# Fitting a minibinder to the toxin RelE

A phenylalanine near the C-terminus of the target, the addiction module toxin RelE from Gammaproteobacteria, lies ringed by side chains from the second and third helices of an 80-residue minibinder. The binder's third helix continues across the target, and its tail runs alongside a target strand.

Target sequence: MANITQILQTPTFKKAVKKLHKNQKTDLDNAIKELMKEPLLGEQKKGDLSFLRVHKFKMVKQLTLLGYSYEDGTVTLELMALGSHENFYRDVKNIF

Starting binder: MKSADELIDEMIEELQEAAKKRDYEKLKEVFQKYVERIEKEHGGKLSEKQLERLYEALMIFKIGAYRILGNKLEKYELEQ

In silico complex, binder last:
């Protein structure tokens, strides 16, 4: 049975969260609580990226992707990325 | 000519390989190369589902970069 007692985030995830309005943060926290109960819900990526799972949820009616890592049998969720495909090109510009 | 789905498949595979080798410069090169090619060959023609797959590739890039650069994790606090 999953027993999540620790939630960690990357600096990139922290920056994304700081930009959220209160209602967006509420929806994010509800999604995280769901993952604490069922950490294997996110779609596990294949091969060498099997540590990565992607969970889809609605953040104020916007489909949003939460990238996280969880190893079965452990107590820690690692929150790694947050975003929506509607912002793909904006988010790409911020990298390069 | 490769389809958008074929290009996205290749992109994801090459990103995974660069991340496995912990090669940050290759990771950036692969991501930029495929974004440019997909825009050139399929810009304006991408479905919602294909754009979702592209965003997943962006997440792979960000997470691969995080693993290579070794940034420190911080606690996340849930609100009541």
């Amino acid at each position: 049975m999953a027993n999540i007692t620790q939630i960690l985030q990357t600096p990139t995830f922290k920056k994304a969260v700081k930009k959220l309005h209160k209602n967006q943060k509420t929806d994010l926290d509800n999604a995280i609580k769901e993952l604490m109960k069922e950490p294997l819900l996110g779609e596990q990526k294949k091969g060498d990226l099997s540590f990565l799972r992607v969970h889809k949820f609605k953040m104020v009616k916007q489909l949003t992707l939460l990238g996280y890592s969880y190893e079965d049998g452990t107590v820690t969720l690692e929150l790694m990325a947050l975003g929506s495909h509607e912002n793909f090109y904006r988010d790409v510009k911020n990298i390069f | 000519m490769k389809s958008a789905d074929e290009l996205i498949d290749e992109m994801i595979e090459e990103l995974q390989e660069a991340a496995k080798k912990r090669d940050y410069e290759k990771l950036k090169e692969v991501f930029q190369k495929y974004v440019e090619r997909i825009e050139k060959e399929h810009g304006g023609k991408l479905s919602e589902k294909q754009l979702e797959r592209l965003y997943e590739a962006l997440m792979i890039f960000k997470i691969g970069a995080y693993r290579i650069l070794g940034n420190k994790l911080e606690k996340y606090e849930l609100e009541q």

Every complex described here is a computed model, and every binding outcome is a prediction rather than a measurement. Each mutant is made from, and compared with, the working design, meaning the best so far. Positions always refer to the binder, while residues written like F88, the phenylalanine above, belong to the target unless marked as the binder's.

## 1. Positions 20 and 51

The first mutant changes K to R at position 20, which forms a salt bridge from helix 1 to D48, and L to F at position 51, which rests on H85 and F88 from helix 3. The predicted binding call is unchanged relative to the working design, and neither mutation is kept. Arginine preserves the bridge, while phenylalanine also reaches Y89, to no evident benefit.

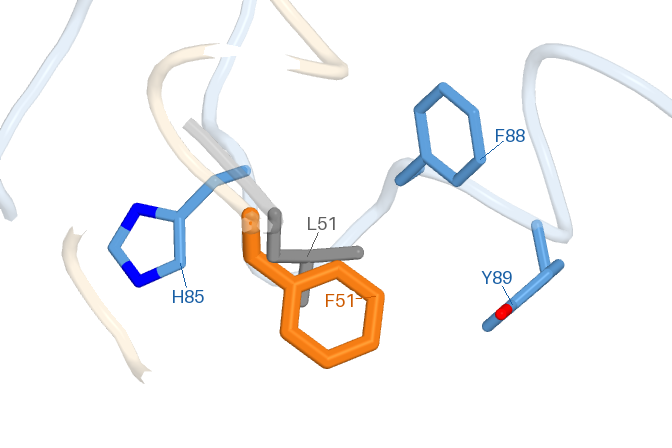
L (gray) to F (orange) at position 51, with target H85, F88 and Y89 in blue. In every panel, a dashed line is a polar contact in that particular model; only those that persist from model to model count as bonds in the text.

## 2. Position 73

L to I at position 73 alters a tail residue lying against L8, T10 and E78. The computed verdict on binding is steady, so leucine stays. Isoleucine trades T10 for Q9, apparently an even exchange between side chains of equal size.

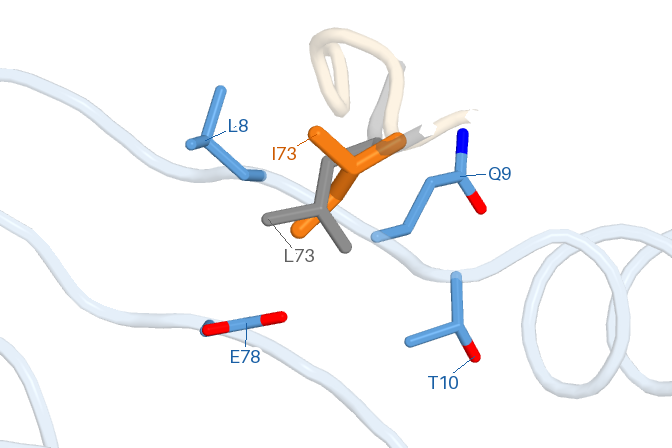
L to I at position 73, with target L8, Q9, T10 and E78.

## 3. Positions 73 and 78

L to W at position 73 replaces the same leucine, and L to N at position 78 replaces one touching I7, D29, I32, K33 and M36. Against the working design, modelled binding is a tie, and both leucines remain. Tryptophan meets L8, T10 and T76, while asparagine finds no lasting partner. Either the packing at position 78 is dispensable, or other changes offset its loss.

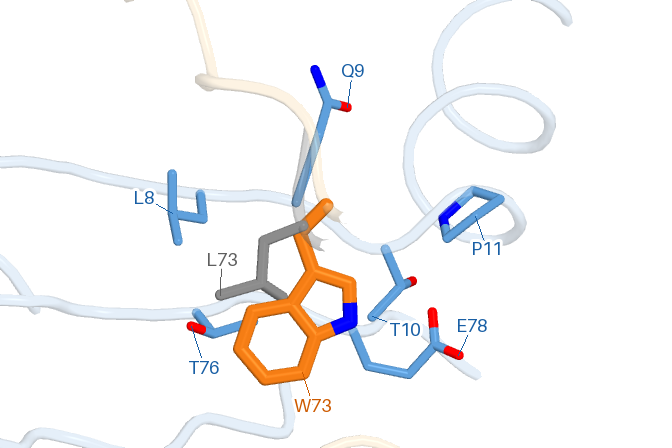
L to W at position 73, with target L8, T10, T76 and E78.

## 4. Position 74

E to S at position 74 removes a tail glutamate that forms a salt bridge with K14 and a backbone hydrogen bond with Q9. The mutation appears inconsequential for predicted binding and is set aside. Serine loses K14 but keeps the backbone bond, which suggests that the charge pair adds little.

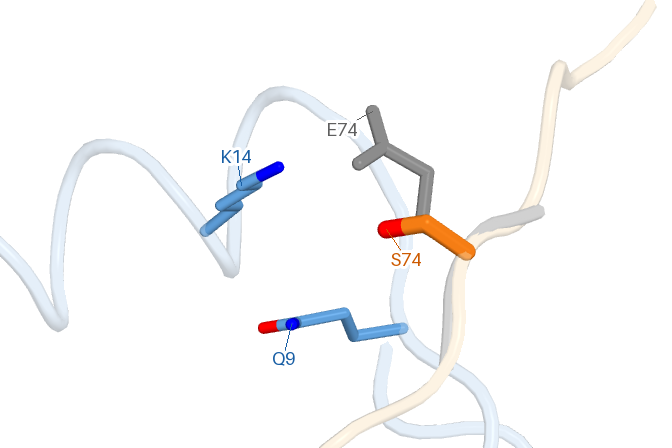
E to S at position 74, with target Q9 and K14.

## 5. Positions 55 and 79

Y to H at position 55 comes with E to P at position 79. The helix 3 tyrosine covers L65, G83, S84, H85 and F88 and hydrogen-bonds to D91; the tail glutamate pairs with K25 and bonds to D29 through its backbone. It seems that the combination is unfavorable to predicted binding, and it is dropped.

Histidine bonds to the backbone of S84 and F88 but covers less surface and misses D91. Proline, with no charge or amide hydrogen, merely rests against D29. Either loss could be responsible.

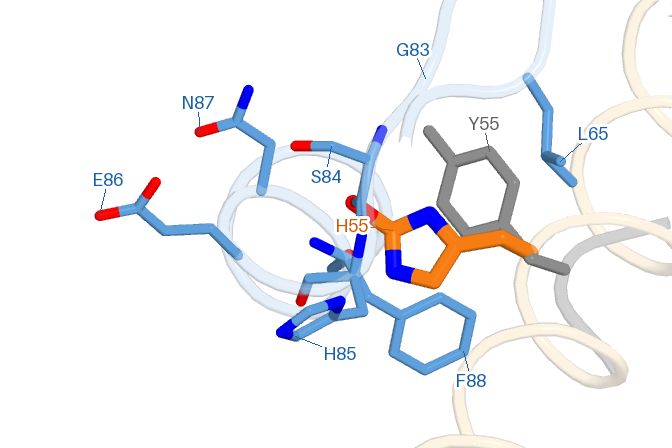
Y to H at position 55, with target L65, G83, S84, H85 and F88.

## 6. Position 63

I to A at position 63 shortens a helix 3 side chain facing F51, L52 and M80. In silico, affinity improves greatly, and this mutant becomes the working design. Alanine still touches F51 and L52. The likely explanation is that isoleucine crowds this hydrophobic patch, whereas a methyl group lets the helix settle against it.

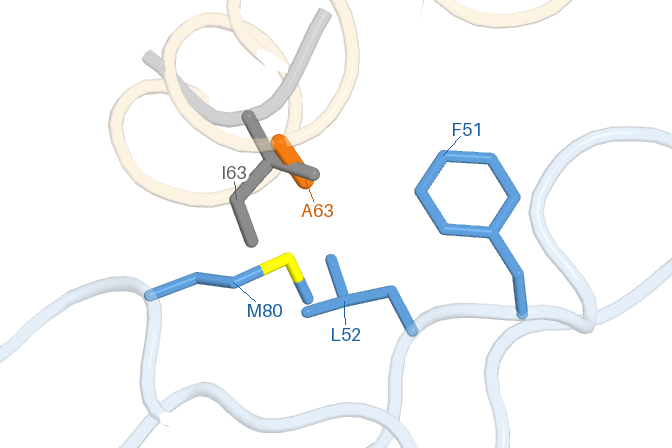
I to A at position 63, with target F51, L52 and M80.

## 7. Positions 39 and 62

E to R at position 39 changes a helix 2 residue that now only grazes Y89, and K to Q at position 62 changes a helix 3 residue lying on T12 and I95. The predicted call is improved binding, and both mutations are carried forward. Arginine lies against Y89, while glutamine just brushes T12, A81 and I95. Arginine suits aromatic neighbors, and removing a charge beside I95 may also help, but the effects cannot be separated.

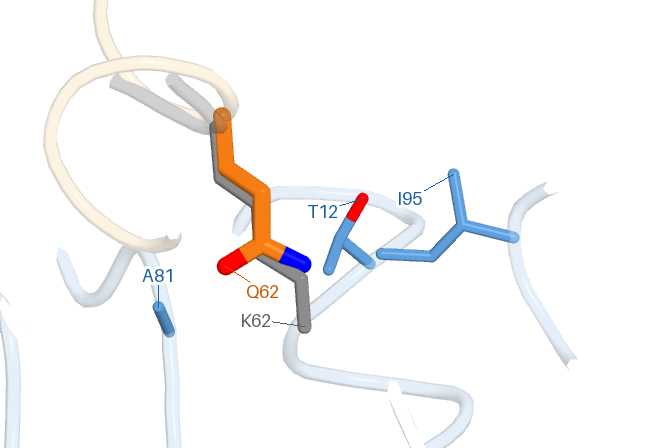
K to Q at position 62, with target T12, A81 and I95.

## 8. Position 66

Y to V at position 66 removes a helix 3 ring that sits on T10 and M80. The verdict on modelled binding is much worse, and valine is rejected. It touches the same residues, so the local contacts do not explain the fall. A short, beta-branched side chain may cover them less well and suit the helix poorly. Elsewhere, binder F31 loses F88 and binder Y55 loses L65.

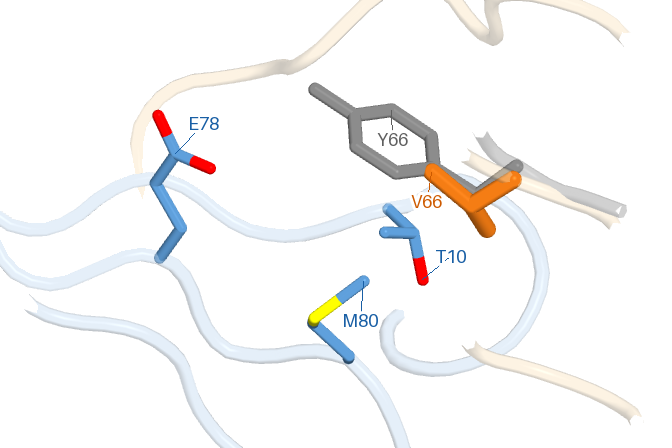
Y to V at position 66, with target T10, E78 and M80.

## 9. Positions 32 and 66

Q to L at position 32, where helix 2 meets F96, accompanies Y to H at position 66, over T10 and M80. Against the working design, the predicted advantage goes to the mutant, which takes its place. Both new residues keep the old partners. Leucine plausibly offers F96 a more hydrophobic surface, and histidine retains the flat ring that valine lacks, though neither can be credited alone.

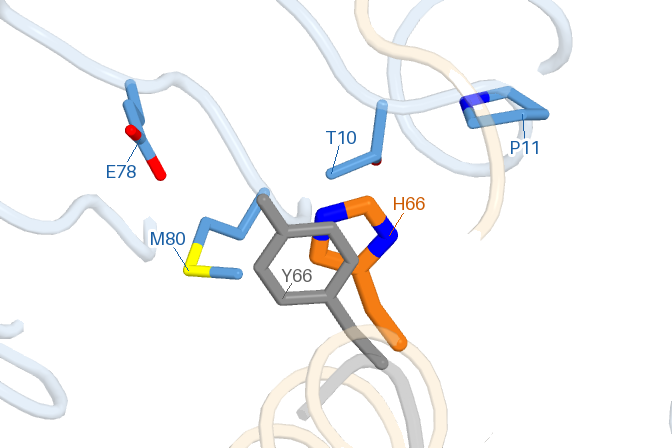
Y to H at position 66, with target T10, P11, E78 and M80.

## 10. Positions 51 and 76

L to T at position 51, beside H85, is paired with Y to W at position 76. This tail tyrosine nestles among I7, Q9, F13, V17, I32 and L79 and hydrogen-bonds to K25 and D29. The pair appears highly detrimental to computed binding and is discarded.

Threonine makes no stable contact. Tryptophan keeps the backbone bond to I7 and reaches L28, but gives up the bonds to K25 and D29. The pocket may need the tyrosine hydroxyl, although the lost leucine could also contribute.

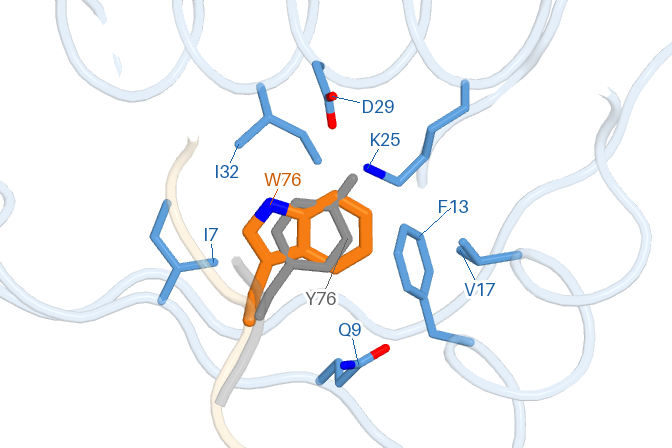
Y to W at position 76, with target I7, F13, V17, K25, D29 and I32.

## 11. Positions 16 and 52

Q to E at position 16 alters a helix 1 residue now bonded to the backbone of K46. E to M at position 52 alters a helix 3 residue that touches H85 and forms a salt bridge with K56. These mutations seem unfavorable to predicted binding and are not retained.

The new glutamate touches L49 but cannot donate the old hydrogen bond, and methionine spreads over K56, L63, L65 and H85. The added packing probably fails to repay the lost polar interactions.

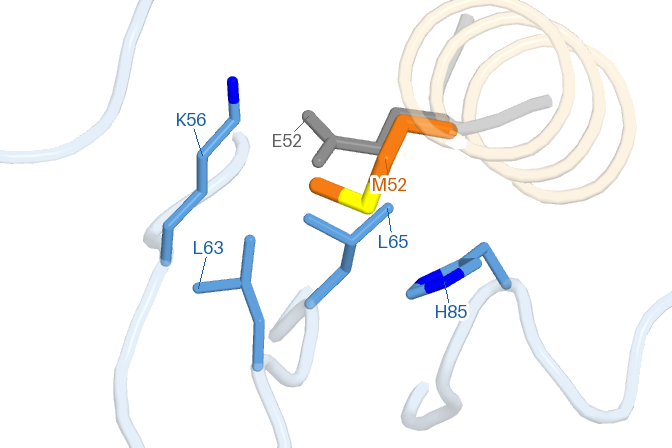
E to M at position 52, with target K56, L63, L65 and H85.

## 12. Position 64

G to T at position 64 adds a side chain where helix 3 scarcely reaches F51. In silico, affinity improves over the working design, and threonine is adopted. It only skims L49 and F51, so contacts offer little explanation. Replacing a flexible glycine may steady the helix.

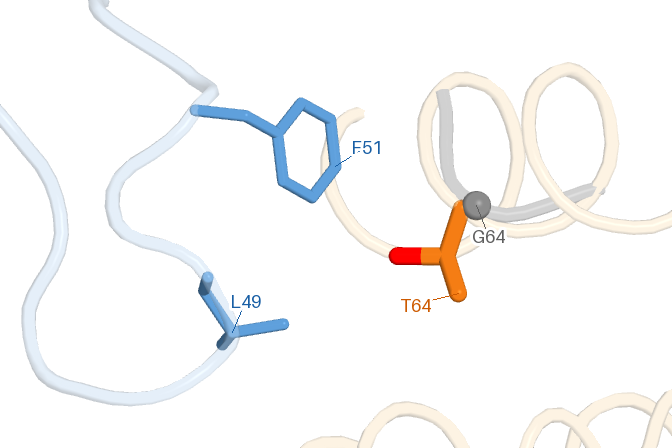
G to T at position 64, with target L49 and F51.

## 13. Position 61

F to D at position 61 replaces a helix 3 ring that leans on F96. The modelled call is sharply weakened binding, so phenylalanine stays. Aspartate hardly reaches F96, and binder F31 loses F88. A short, charged group is probably costly among these hydrophobic residues and may disturb the binder's own packing.

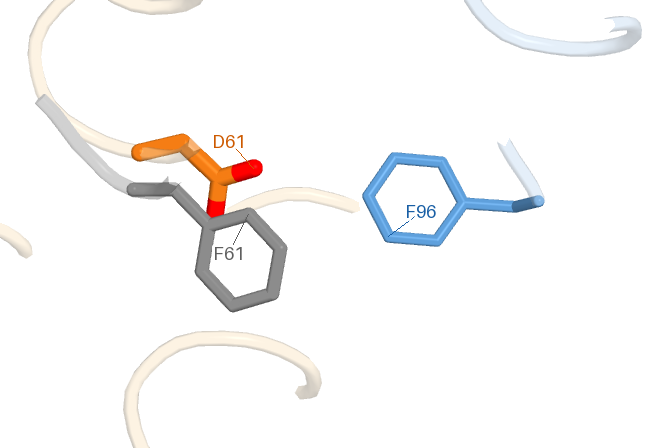
F to D at position 61, with target F96.

## 14. Position 63

A to W at position 63 enlarges a residue now touching F51, L52 and M80. The verdict is far worse predicted binding, and alanine remains. Tryptophan keeps F51 and M80 but loses L52, while binder R67 parts from F51. Since isoleucine also fares much worse than alanine, the space here seems too tight for a large side chain.

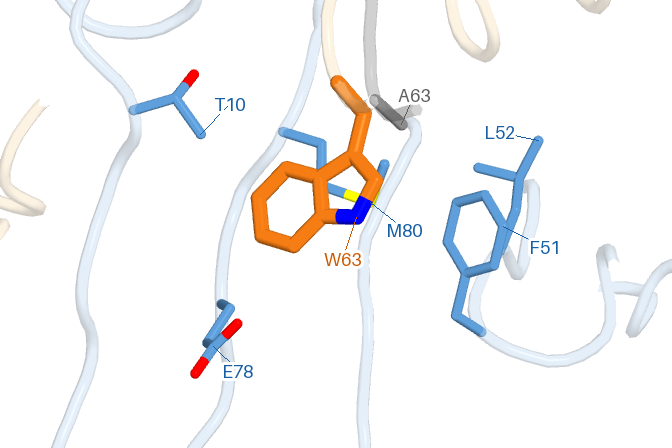
A to W at position 63, with target F51, L52 and M80.

## 15. Position 32

L to V at position 32 trims the helix 2 residue next to F96. In computed binding, mutant and working design tie, and leucine is retained. Valine also reaches F96, suggesting that either aliphatic side chain serves here.

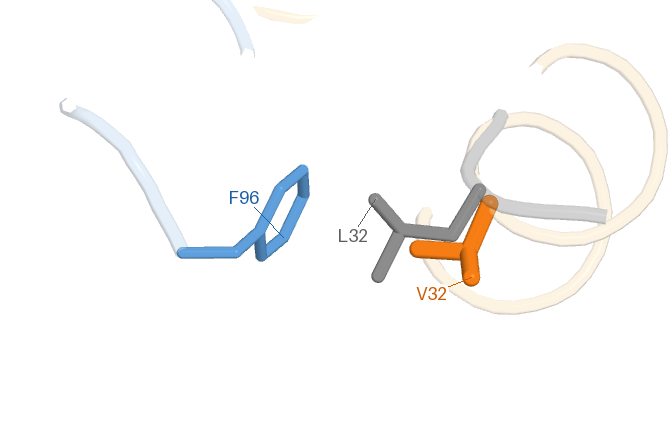
L to V at position 32, with target F96.

## 16. Position 73

L to N at position 73 puts a polar group where the tail meets L8, T10 and E78. It appears to make no difference to predicted binding and is not kept. Asparagine holds those contacts, adds Q9 and hydrogen-bonds to E78. With isoleucine and tryptophan also tolerated, side-chain identity probably matters little at this position.

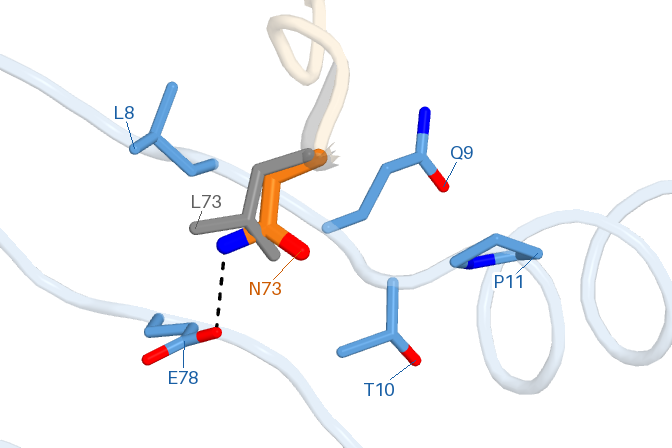
L to N at position 73, with target L8, Q9, T10 and E78.

## 17. Position 71

N to S at position 71 shortens a loop residue resting on P11. Placed in the working design, it seems inconsequential for modelled binding, and asparagine stays. Serine still meets P11, so the amide is probably unnecessary.

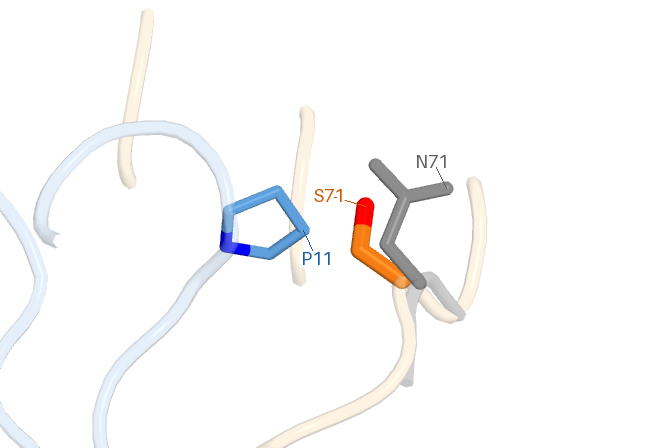
N to S at position 71, with target P11.

## What the target wants from a binder

The best design overall is mutant 12, predicted to bind far better than the start, with a confidently modelled interface. It carries Q to L at position 32, E to R at 39, K to Q at 62, I to A at 63, G to T at 64 and Y to H at 66.

Final binder: MKSADELIDEMIEELQEAAKKRDYEKLKEVFLKYVERIRKEHGGKLSEKQLERLYEALMIFQATAHRILGNKLEKYELEQ

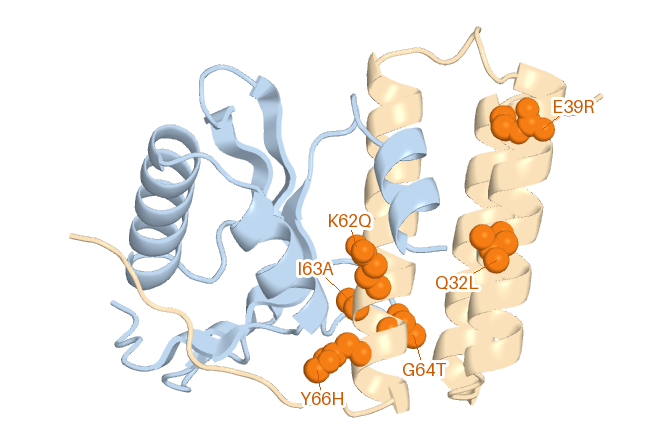
The final complex, with the target pale blue, the binder pale orange and side chains that differ from the start as orange spheres.

The predictions favor a close fit along helix 3. Position 63 does best with a small side chain against F51, L52 and M80, and position 64 prefers threonine to glycine. Position 61 favors a hydrophobic ring beside F96, and position 66 seems to need a flat ring over T10 and M80. Leucine at position 32, arginine at 39, glutamine at 62 and histidine at 66 are favored as members of pairs, so their individual worth is unknown.

Paired mutations also support keeping tyrosines at positions 55 and 76, where ring packing combines with hydrogen bonding, along with glutamine at 16 and a glutamate at 52 opposite K56. Positions 71, 73 and 74 tolerate the substitutions tried. The predictions argue most clearly against bulk at position 63, a negative charge at 61 and valine at 66, and they give no reason to expect that extra contacts alone will strengthen binding.